The target is a DUF4258 domain-containing protein from Thermoprotei.

Target sequence: MNNFSGEKSFWKIRVSKHAVHRMKERRISLEDIYDTINDPYMYFYDSWNDLYLAVNIRGYAVVYAFHGNIVEIVTVLGKREFEALLSKYGKSRYKHL

Starting nanobody, numbered sequentially along the chain: EVQLVESGGGLVQAGGSLRLFCAASGFTVSRYHMAWLRQAPGKRREWVALITNAGKTSYADSVKDRFTISRDNAKNTVSLQMNSLKPEDTAIYFCARQEIGKEPLWGQGTQVTVSS

Computed backbone of the complex, before any changes:
């Protein structure tokens, strides 16, 4: 047991209204979001908007931002949507981490 | 086996500087969000500094412009440079691998004592 027992996380979590809608449409739980962010299959940084993209093995991407110790879940992208963005904007915008 | 080991703590006079080190084994620090936290006697543990896996940094207001978090990917370490130290900086300092929505992994801590 860690000395930090009883605290859940350093991060305060905020889920945007848009992300809530996308999660409902795709039946993605908040736990699914956390698992994706903490151990992504692929990880990108959107240098144009200062956003992080965590891609899980099933192919959807969680788009999130840092505001101090707040993590904002901005949206969830389906596999086709994410692949289209990479194809269209490429490495000039999306930095593979 | 995943481990974090902090070092570099000690006794220093107010206005002085210290550099803390965190050696990680069992995982690659650059893949994760890494942080320093501290706990003063009788107080709750508070975050101090963060470095994201993209290399972006942020700091608690109380240490901003005095502390600098950095990492050395070749040595698999995270560091905290602490300048202009004050008695209120006295605490046990912990390096942590931060997880979002889950308990962090952290080490045993290193004591920093700032005398007036």
């Amino acid at each position: 047991m860690n000395n930090f027992s009883g605290e859940k996380s350093f991060w305060k979590i905020r889920v945007s209204k848009h992300a809530v809608h996308r999660m409902k449409e795709r039946r993605i739980s908040l736990e699914d979001i956390y698992d994706t962010i903490n151990d992504p299959y692929m990880y990108f940084y959107d240098s144009w908007n200062d956003l992080y993209l965590a891609v899980n093995i099933r192919g959807y991407a969680v788009v999130y931002a840092f505001h101090g110790n707040i993590v904002e879940i901005v949206t969830v992208l389906g596999k086709r949507e994410f692949e289209a963005l990479l194809s269209k904007y490429g490495k000039s915008r999306y930095k593979h981490l | 086996e995943v481990q974090l080991v902090e070092s570099g703590g000690g006794l220093v006079q107010a206005g002085g500087s210290l550099r803390l080190f965190c050696a990680a084994s069992g995982f690659t620090v650059s893949r994760y969000h890494m942080a320093w936290l501290r706990q003063a006697p009788g107080k709750r543990r508070e975050w101090v500094a963060l470095i994201t896996n993209a290399g972006k940094t942020s700091y608690a207001d109380s240490v901003k412009d005095r502390f600098t978090i950095s990492r050395d990917n070749a040595k698999n370490t995270v560091s905290l440079q602490m300048n202009s130290l004050k008695p209120e900086d006295t605490a046990i300092y912990f390096c942590a691998r931060q997880e979002i929505g889950k308990e962090p992994l952290w080490g045993q801590g290193t004591q920093v004592t700032v005398s007036s």

All structures and binding outcomes here were computed, not measured in an assay.

Trial 1 made Ile100→Leu and Lys102→Leu in CDR3. Compared with the starting design, the binder showed a predicted gain in affinity and became the incumbent. Leu100 kept isoleucine's contacts with target Trp11, Tyr34, Ile37 and Val71 and also reached Ile13, suggesting a better fit in this hydrophobic pocket. Position 102 gave up a salt bridge to target Asp35. Neither change was tested alone.

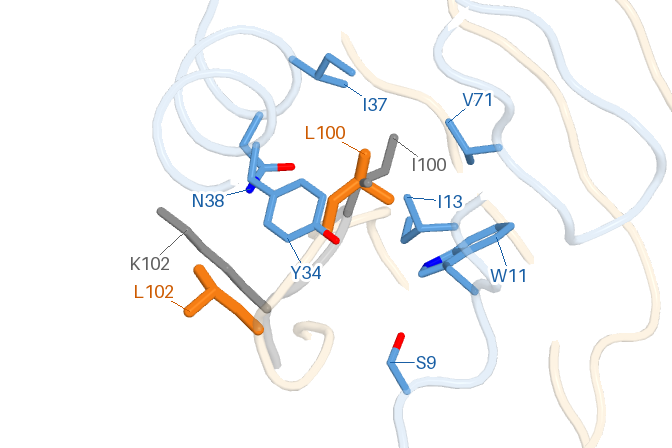
Ile100→Leu and Lys102→Leu near target Trp11, Ile13 and Tyr34, with old side chains gray, new ones orange and target residues blue. Only one of the repeated predictions is pictured each time, with dashes for its possible hydrogen bonds; the text follows the consensus of the predictions, so the two can differ.

Trial 2 tried Gln98→Met and Leu100→Tyr in CDR3, and the takeaway was that predicted binding deteriorated sharply. Gln98 had rested against target Trp11 and Phe66. Tyrosine may have been too large for leucine's pocket, but the variant could not be placed reliably, leaving its contacts unknown.

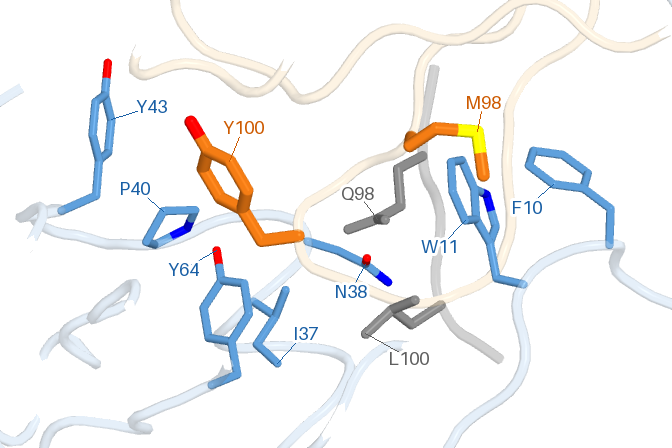
Leu100→Tyr and Gln98→Met laid onto the earlier pose, near target Trp11, Ile37 and Asn38.

Trial 3 modeled Asn53→Phe in CDR2 with Gln98→Leu, which appeared to impair binding severely. Phe53 reached target Pro40 and Tyr43, where asparagine had made little contact, while position 98 traded target Phe66 for Phe10. The whole binder shifted, suggesting that the pair did not fit the earlier pose.

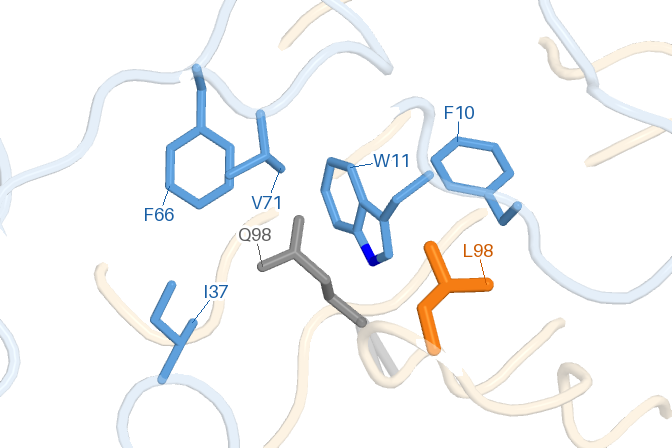
Gln98→Leu near target Phe10, Trp11 and Phe66.

In trial 4, the binder carrying Thr52→Ile and Ala54→Met in CDR2 showed about the same predicted affinity as the incumbent, which stayed. Ile52 still lay against target Tyr52 and Phe66 but lacked the hydroxyl to hydrogen-bond with that tyrosine. Met54 lost target Tyr45. New contacts elsewhere may have compensated.

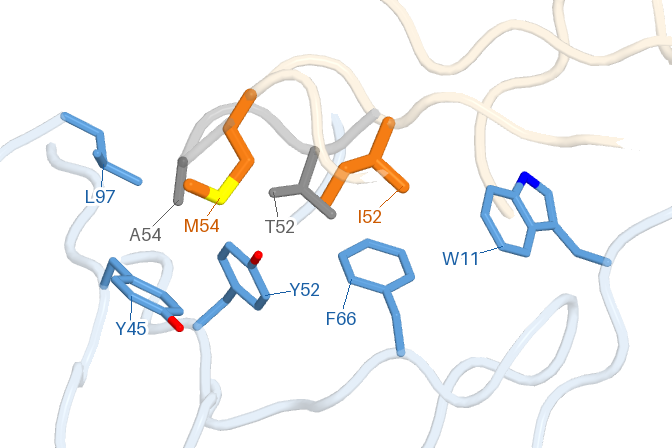
Thr52→Ile and Ala54→Met near target Tyr45, Tyr52 and Phe66.

For trial 5, Arg31→Trp in CDR1 with Gln98→Leu, the prediction was that binding deteriorated. Arg31 had hydrogen-bonded to target Tyr43, whereas tryptophan found no lasting partner. Leu98 again met target Phe10 and the pose again moved, which cast suspicion on leucine without isolating it.

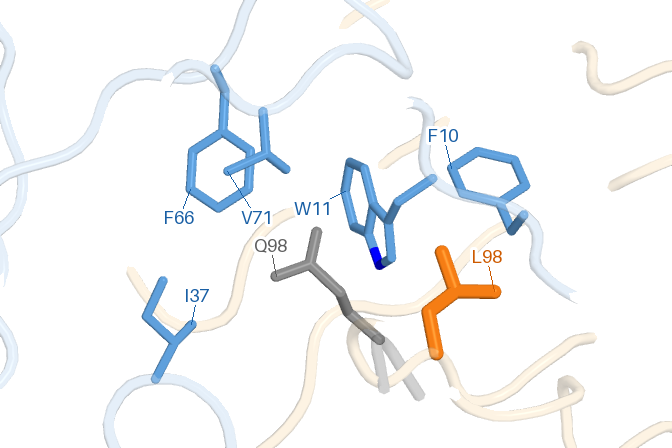
Gln98→Leu beside target Phe10, Trp11 and Phe66.

Trial 6 modeled Lys56→Arg and Ser58→Pro in CDR2 with Leu100→Phe, and the set appeared to impair binding. Arg56 gained a salt bridge to target Asp50, but Pro58 made no stable contact and Phe100 lost target Trp11. A rigid ring may suit the pocket less well than leucine, though proline could also have strained the backbone.

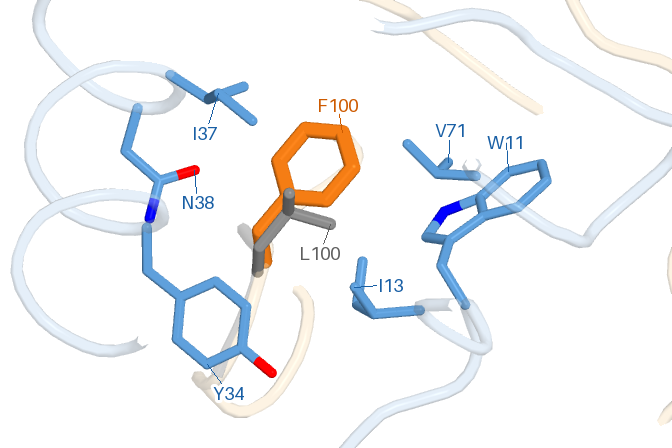
Leu100→Phe among target Trp11, Ile13, Tyr34 and Ile37.

In trial 7, the binder carrying Asn53→Ile and Ser58→Gln showed a predicted gain in affinity and replaced the incumbent. Both old side chains had only grazed the target. Ile53 laid a hydrophobic surface against target Tyr43 and Leu97, while the longer Gln58 hydrogen-bonded to the backbone of target Phe66 and Gly68. Either could explain the gain.

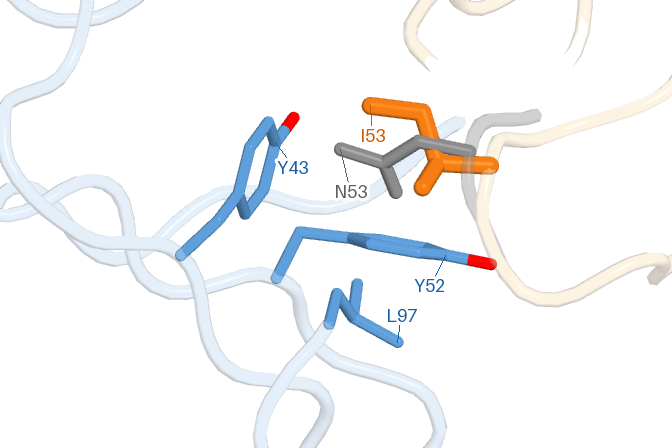
Asn53→Ile near target Tyr43, Tyr52 and Leu97.

Trial 8 paired Lys56→Arg with Glu103→Asp in CDR3, and predicted binding held steady. Arginine lay against target Tyr45 as lysine had, and Asp103 picked up target Phe4. Both changes preserved charge, and neither was carried forward.

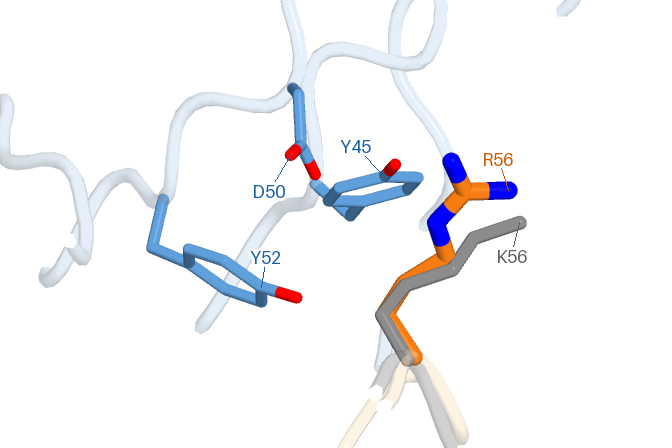
Lys56→Arg near target Tyr45, Asp50 and Tyr52.

Trial 9 modeled Gln58→Ser, Gln98→Ile and Leu102→Lys, which appeared to leave binding unaffected, so the incumbent stayed. Ser58 lost glutamine's hydrogen bonds, Ile98 kept target Trp11 but not Phe66, and position 102 remained peripheral. Binder Trp47 gained contact with target Trp11, but the contacts did not clearly explain why the losses were tolerated.

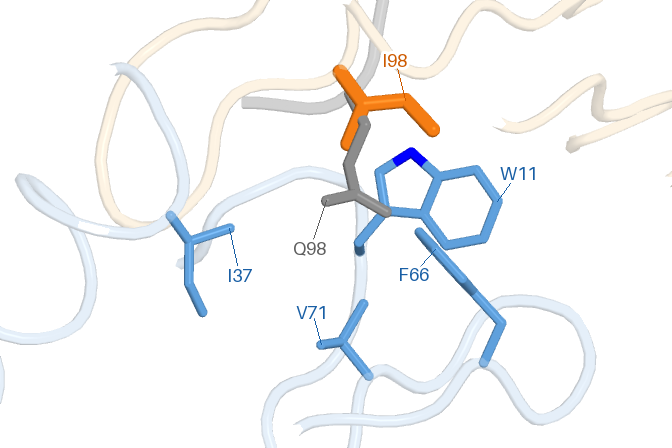
Gln98→Ile near target Trp11 and Phe66.

In trial 10, the binder carrying Ala35→Gly in CDR1 and Gln98→Trp showed a predicted loss of affinity against the incumbent. Glycine removed the methyl group that had touched target Trp11. Trp98 extended to target Ile37 and Val71, both already partners of binder Leu100, so it may have crowded an occupied pocket.

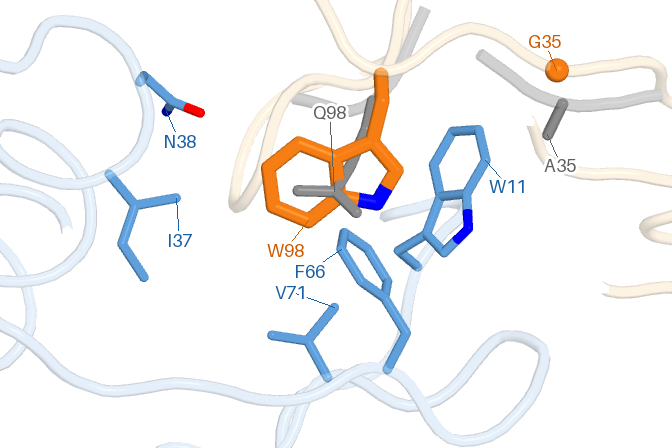
Gln98→Trp and Ala35→Gly near target Trp11, Ile37, Phe66 and Val71.

For trial 11, Glu103→Gly and Leu105→Ala in CDR3, the takeaway was that predicted binding held steady, and neither was kept. These positions had no persistent target contact before or after, which may be why trimming them mattered little. Binder Leu100 also lost target Trp11 and Ile13 without evident cost, a warning against reading too much into individual contacts.

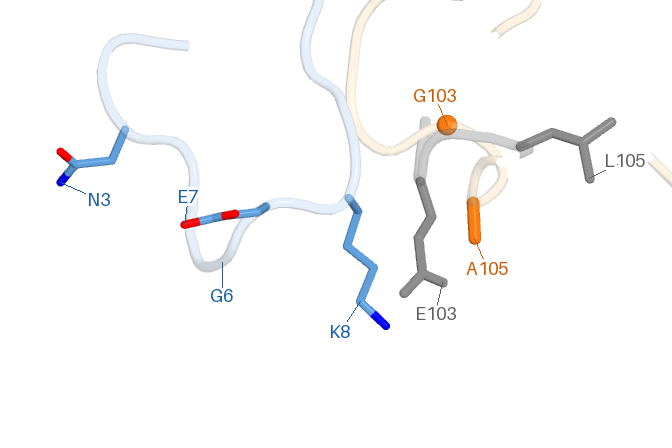
Glu103→Gly and Leu105→Ala near target Gly6, Glu7 and Lys8.

Trial 12 modeled Lys56→Arg with the CDR3 changes Glu99→Arg and Leu102→Thr, which appeared to enhance binding and gave the new incumbent. Position 99 exchanged a backbone hydrogen bond to target Ser9 for packing against Asn38. Arg56 stayed on target Tyr45, and Thr102 only brushed target Ser9. Since Arg56 had brought no gain in trial 8, the charge reversal at 99 was a plausible contributor, though it was not isolated.

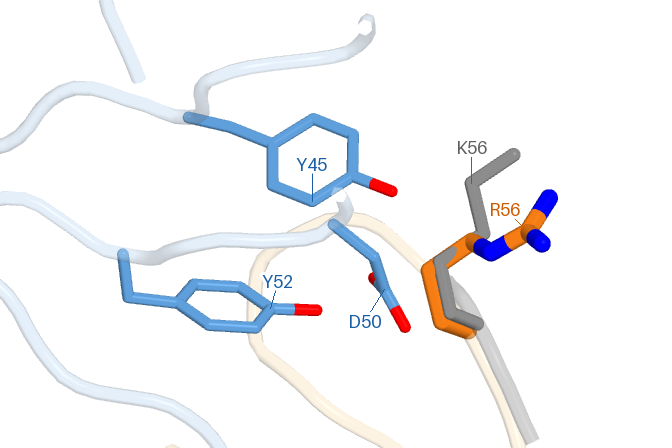
Lys56→Arg beside target Tyr45, Asp50 and Tyr52.

In trial 13, the binder carrying Ala54→Thr, Arg99→Trp and Gly101→Thr showed a large predicted loss of affinity. Thr54 added a hydrogen bond to target Tyr52 but lost Leu97, and Thr101 made little contact. Trp99 moved onto target Trp11, Ile37, Phe66 and Val71, while binder Leu100 lost target Trp11 and its backbone hydrogen bond to target Asn38. As in trial 10, a tryptophan seemed to compete for leucine's pocket.

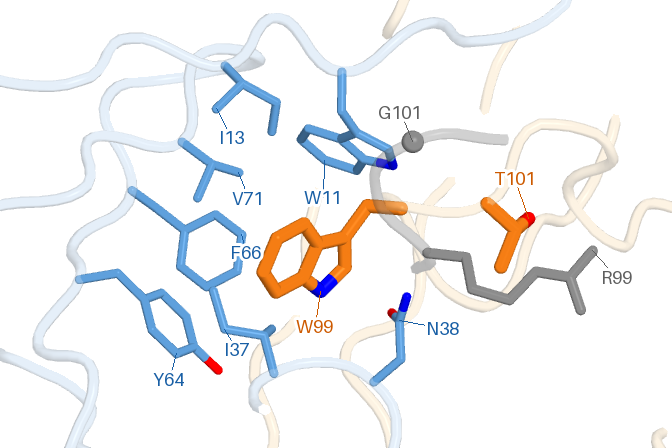
Arg99→Trp and Gly101→Thr near target Trp11, Ile37, Asn38 and Phe66.

Trial 14 combined His33→Asn and Ala35→Pro in CDR1 with Arg56→Lys, and predicted binding deteriorated. His33 had hydrogen-bonded to target Tyr43 and Tyr64 while lying against Tyr52 and Phe66, a double role suited to a small polar ring. Asparagine kept only Phe66. The other two positions retained their partners, so the contacts pointed to position 33, although proline may also have distorted the backbone.

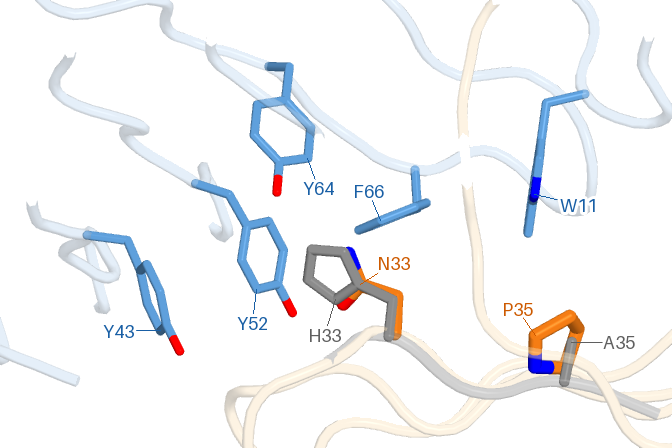
His33→Asn and Ala35→Pro near target Trp11, Tyr43, Tyr64 and Phe66.

Trial 15 modeled Thr52→Tyr, Leu100→Ile and Thr102→Ser, which appeared to impair binding greatly. The binder's new tyrosine lost threonine's hydrogen bond and packing with target Tyr52, Ile100 no longer reached target Ile13, and Ser102 stayed marginal. The pose also moved. Losing that hydrogen bond had been tolerated in trial 4, so tyrosine's bulk or a poorer fit at 100 seemed likelier causes.

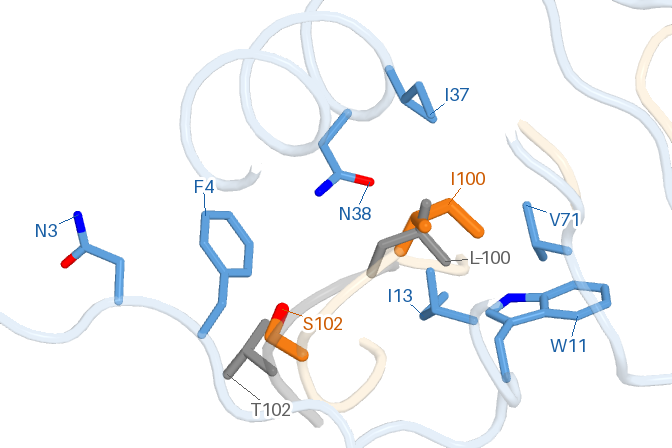
Leu100→Ile and Thr102→Ser near target Trp11, Ile13 and Ile37.

In trial 16, the binder carrying His33→Tyr and Ala54→Ile showed a steep predicted loss of affinity relative to the incumbent. Tyr33 left histidine's partners for target Phe10 and Trp11, and Ile54 lost target Tyr45 and Leu97 while gaining Tyr43. The binder settled differently, suggesting too little room for one or both larger side chains.

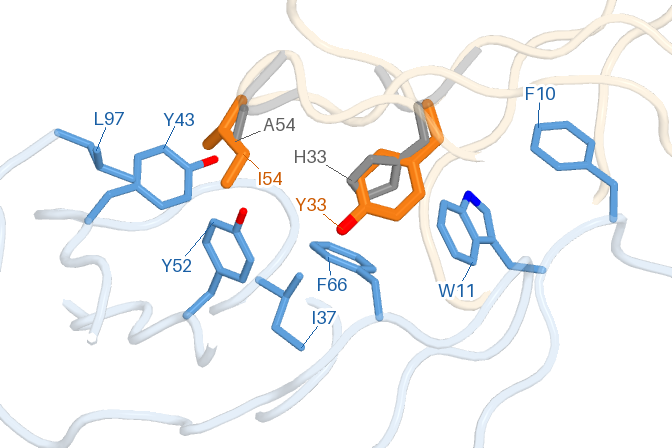
His33→Tyr and Ala54→Ile near target Phe10, Trp11, Tyr43 and Tyr52, with the old binder laid onto the new pose.

For trial 17, Gln58→Ser and Glu103→Asp, the prediction was that binding deteriorated. Asp103 kept glutamate's contact with target Lys8, while serine lost the hydrogen bonds to the backbone of target Phe66 and Gly68. That loss was the likelier cause, but trial 9 had tolerated it, so glutamine's value may depend on the surrounding sequence.

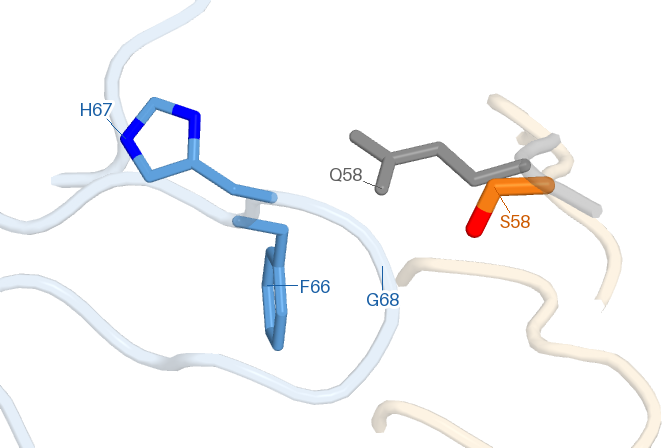
Gln58→Ser near target Phe66, His67 and Gly68.

Trial 18 modeled Arg56→Leu and Arg99→Ser, which appeared to impair binding severely. Leu56 still touched target Tyr45, while Ser99 only skimmed target Asn38, where arginine had packed. The contacts alone did not explain so large a drop, and removing two positive charges may have contributed.

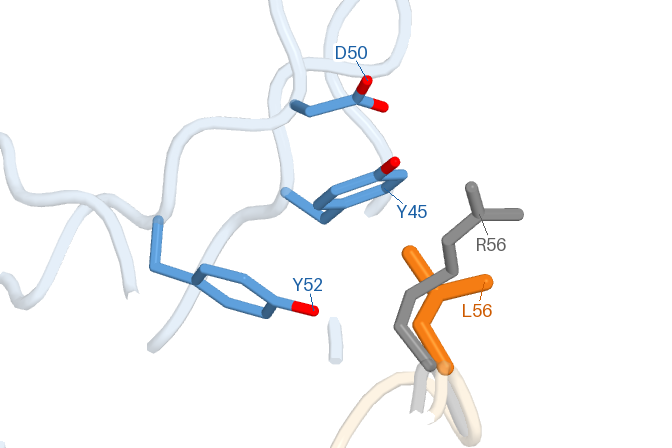
Arg56→Leu near target Tyr45, Asp50 and Tyr52.

The best design was the incumbent from trial 12, predicted to bind far better than the start and with a confidently modeled interface. It carried Asn53→Ile, Lys56→Arg, Ser58→Gln, Glu99→Arg, Ile100→Leu and Lys102→Thr.

Final sequence: EVQLVESGGGLVQAGGSLRLFCAASGFTVSRYHMAWLRQAPGKRREWVALITIAGRTQYADSVKDRFTISRDNAKNTVSLQMNSLKPEDTAIYFCARQRLGTEPLWGQGTQVTVSS

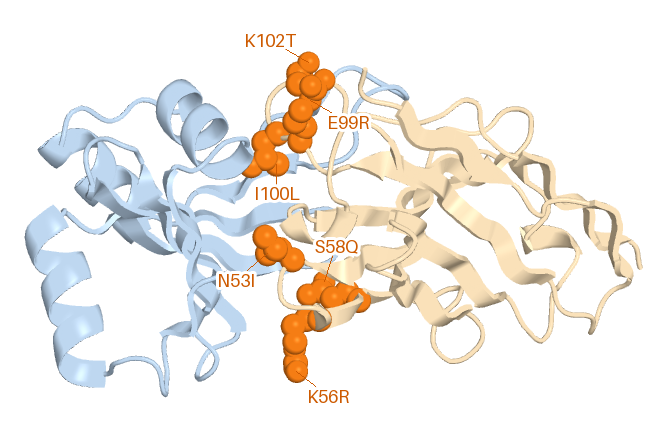
The final complex, with the target pale blue, the binder pale orange and side chains that differ from the start as orange spheres.

For this target, the predictions favored leucine at binder position 100, in the pocket formed by target Trp11, Ile13, Tyr34, Ile37 and Val71. Binder Ala35, Gln98 and Pro104 also surrounded target Trp11, while framework Leu37, Arg45 and Trp47, never varied, covered target Phe10. Against the target's cluster of tyrosines and Phe66, the favored binder residues were a hydrogen-bonding histidine at 33, compact side chains at 52 and 54, and hydrophobic isoleucine at 53. The predictions also leaned toward glutamine at 58, long enough to reach the target backbone, and long, positively charged side chains at 56 and 99.

The main thing to avoid was added aromatic bulk. Every variant with a new aromatic residue, whether at 31, 33, 52, 53, 98, 99 or 100, was predicted to bind less well, although each carried other changes too. A salt bridge to target Asp50 appeared in several variants without improving predicted binding, so the models favored a snug fit that preserved the pose over simply adding contacts.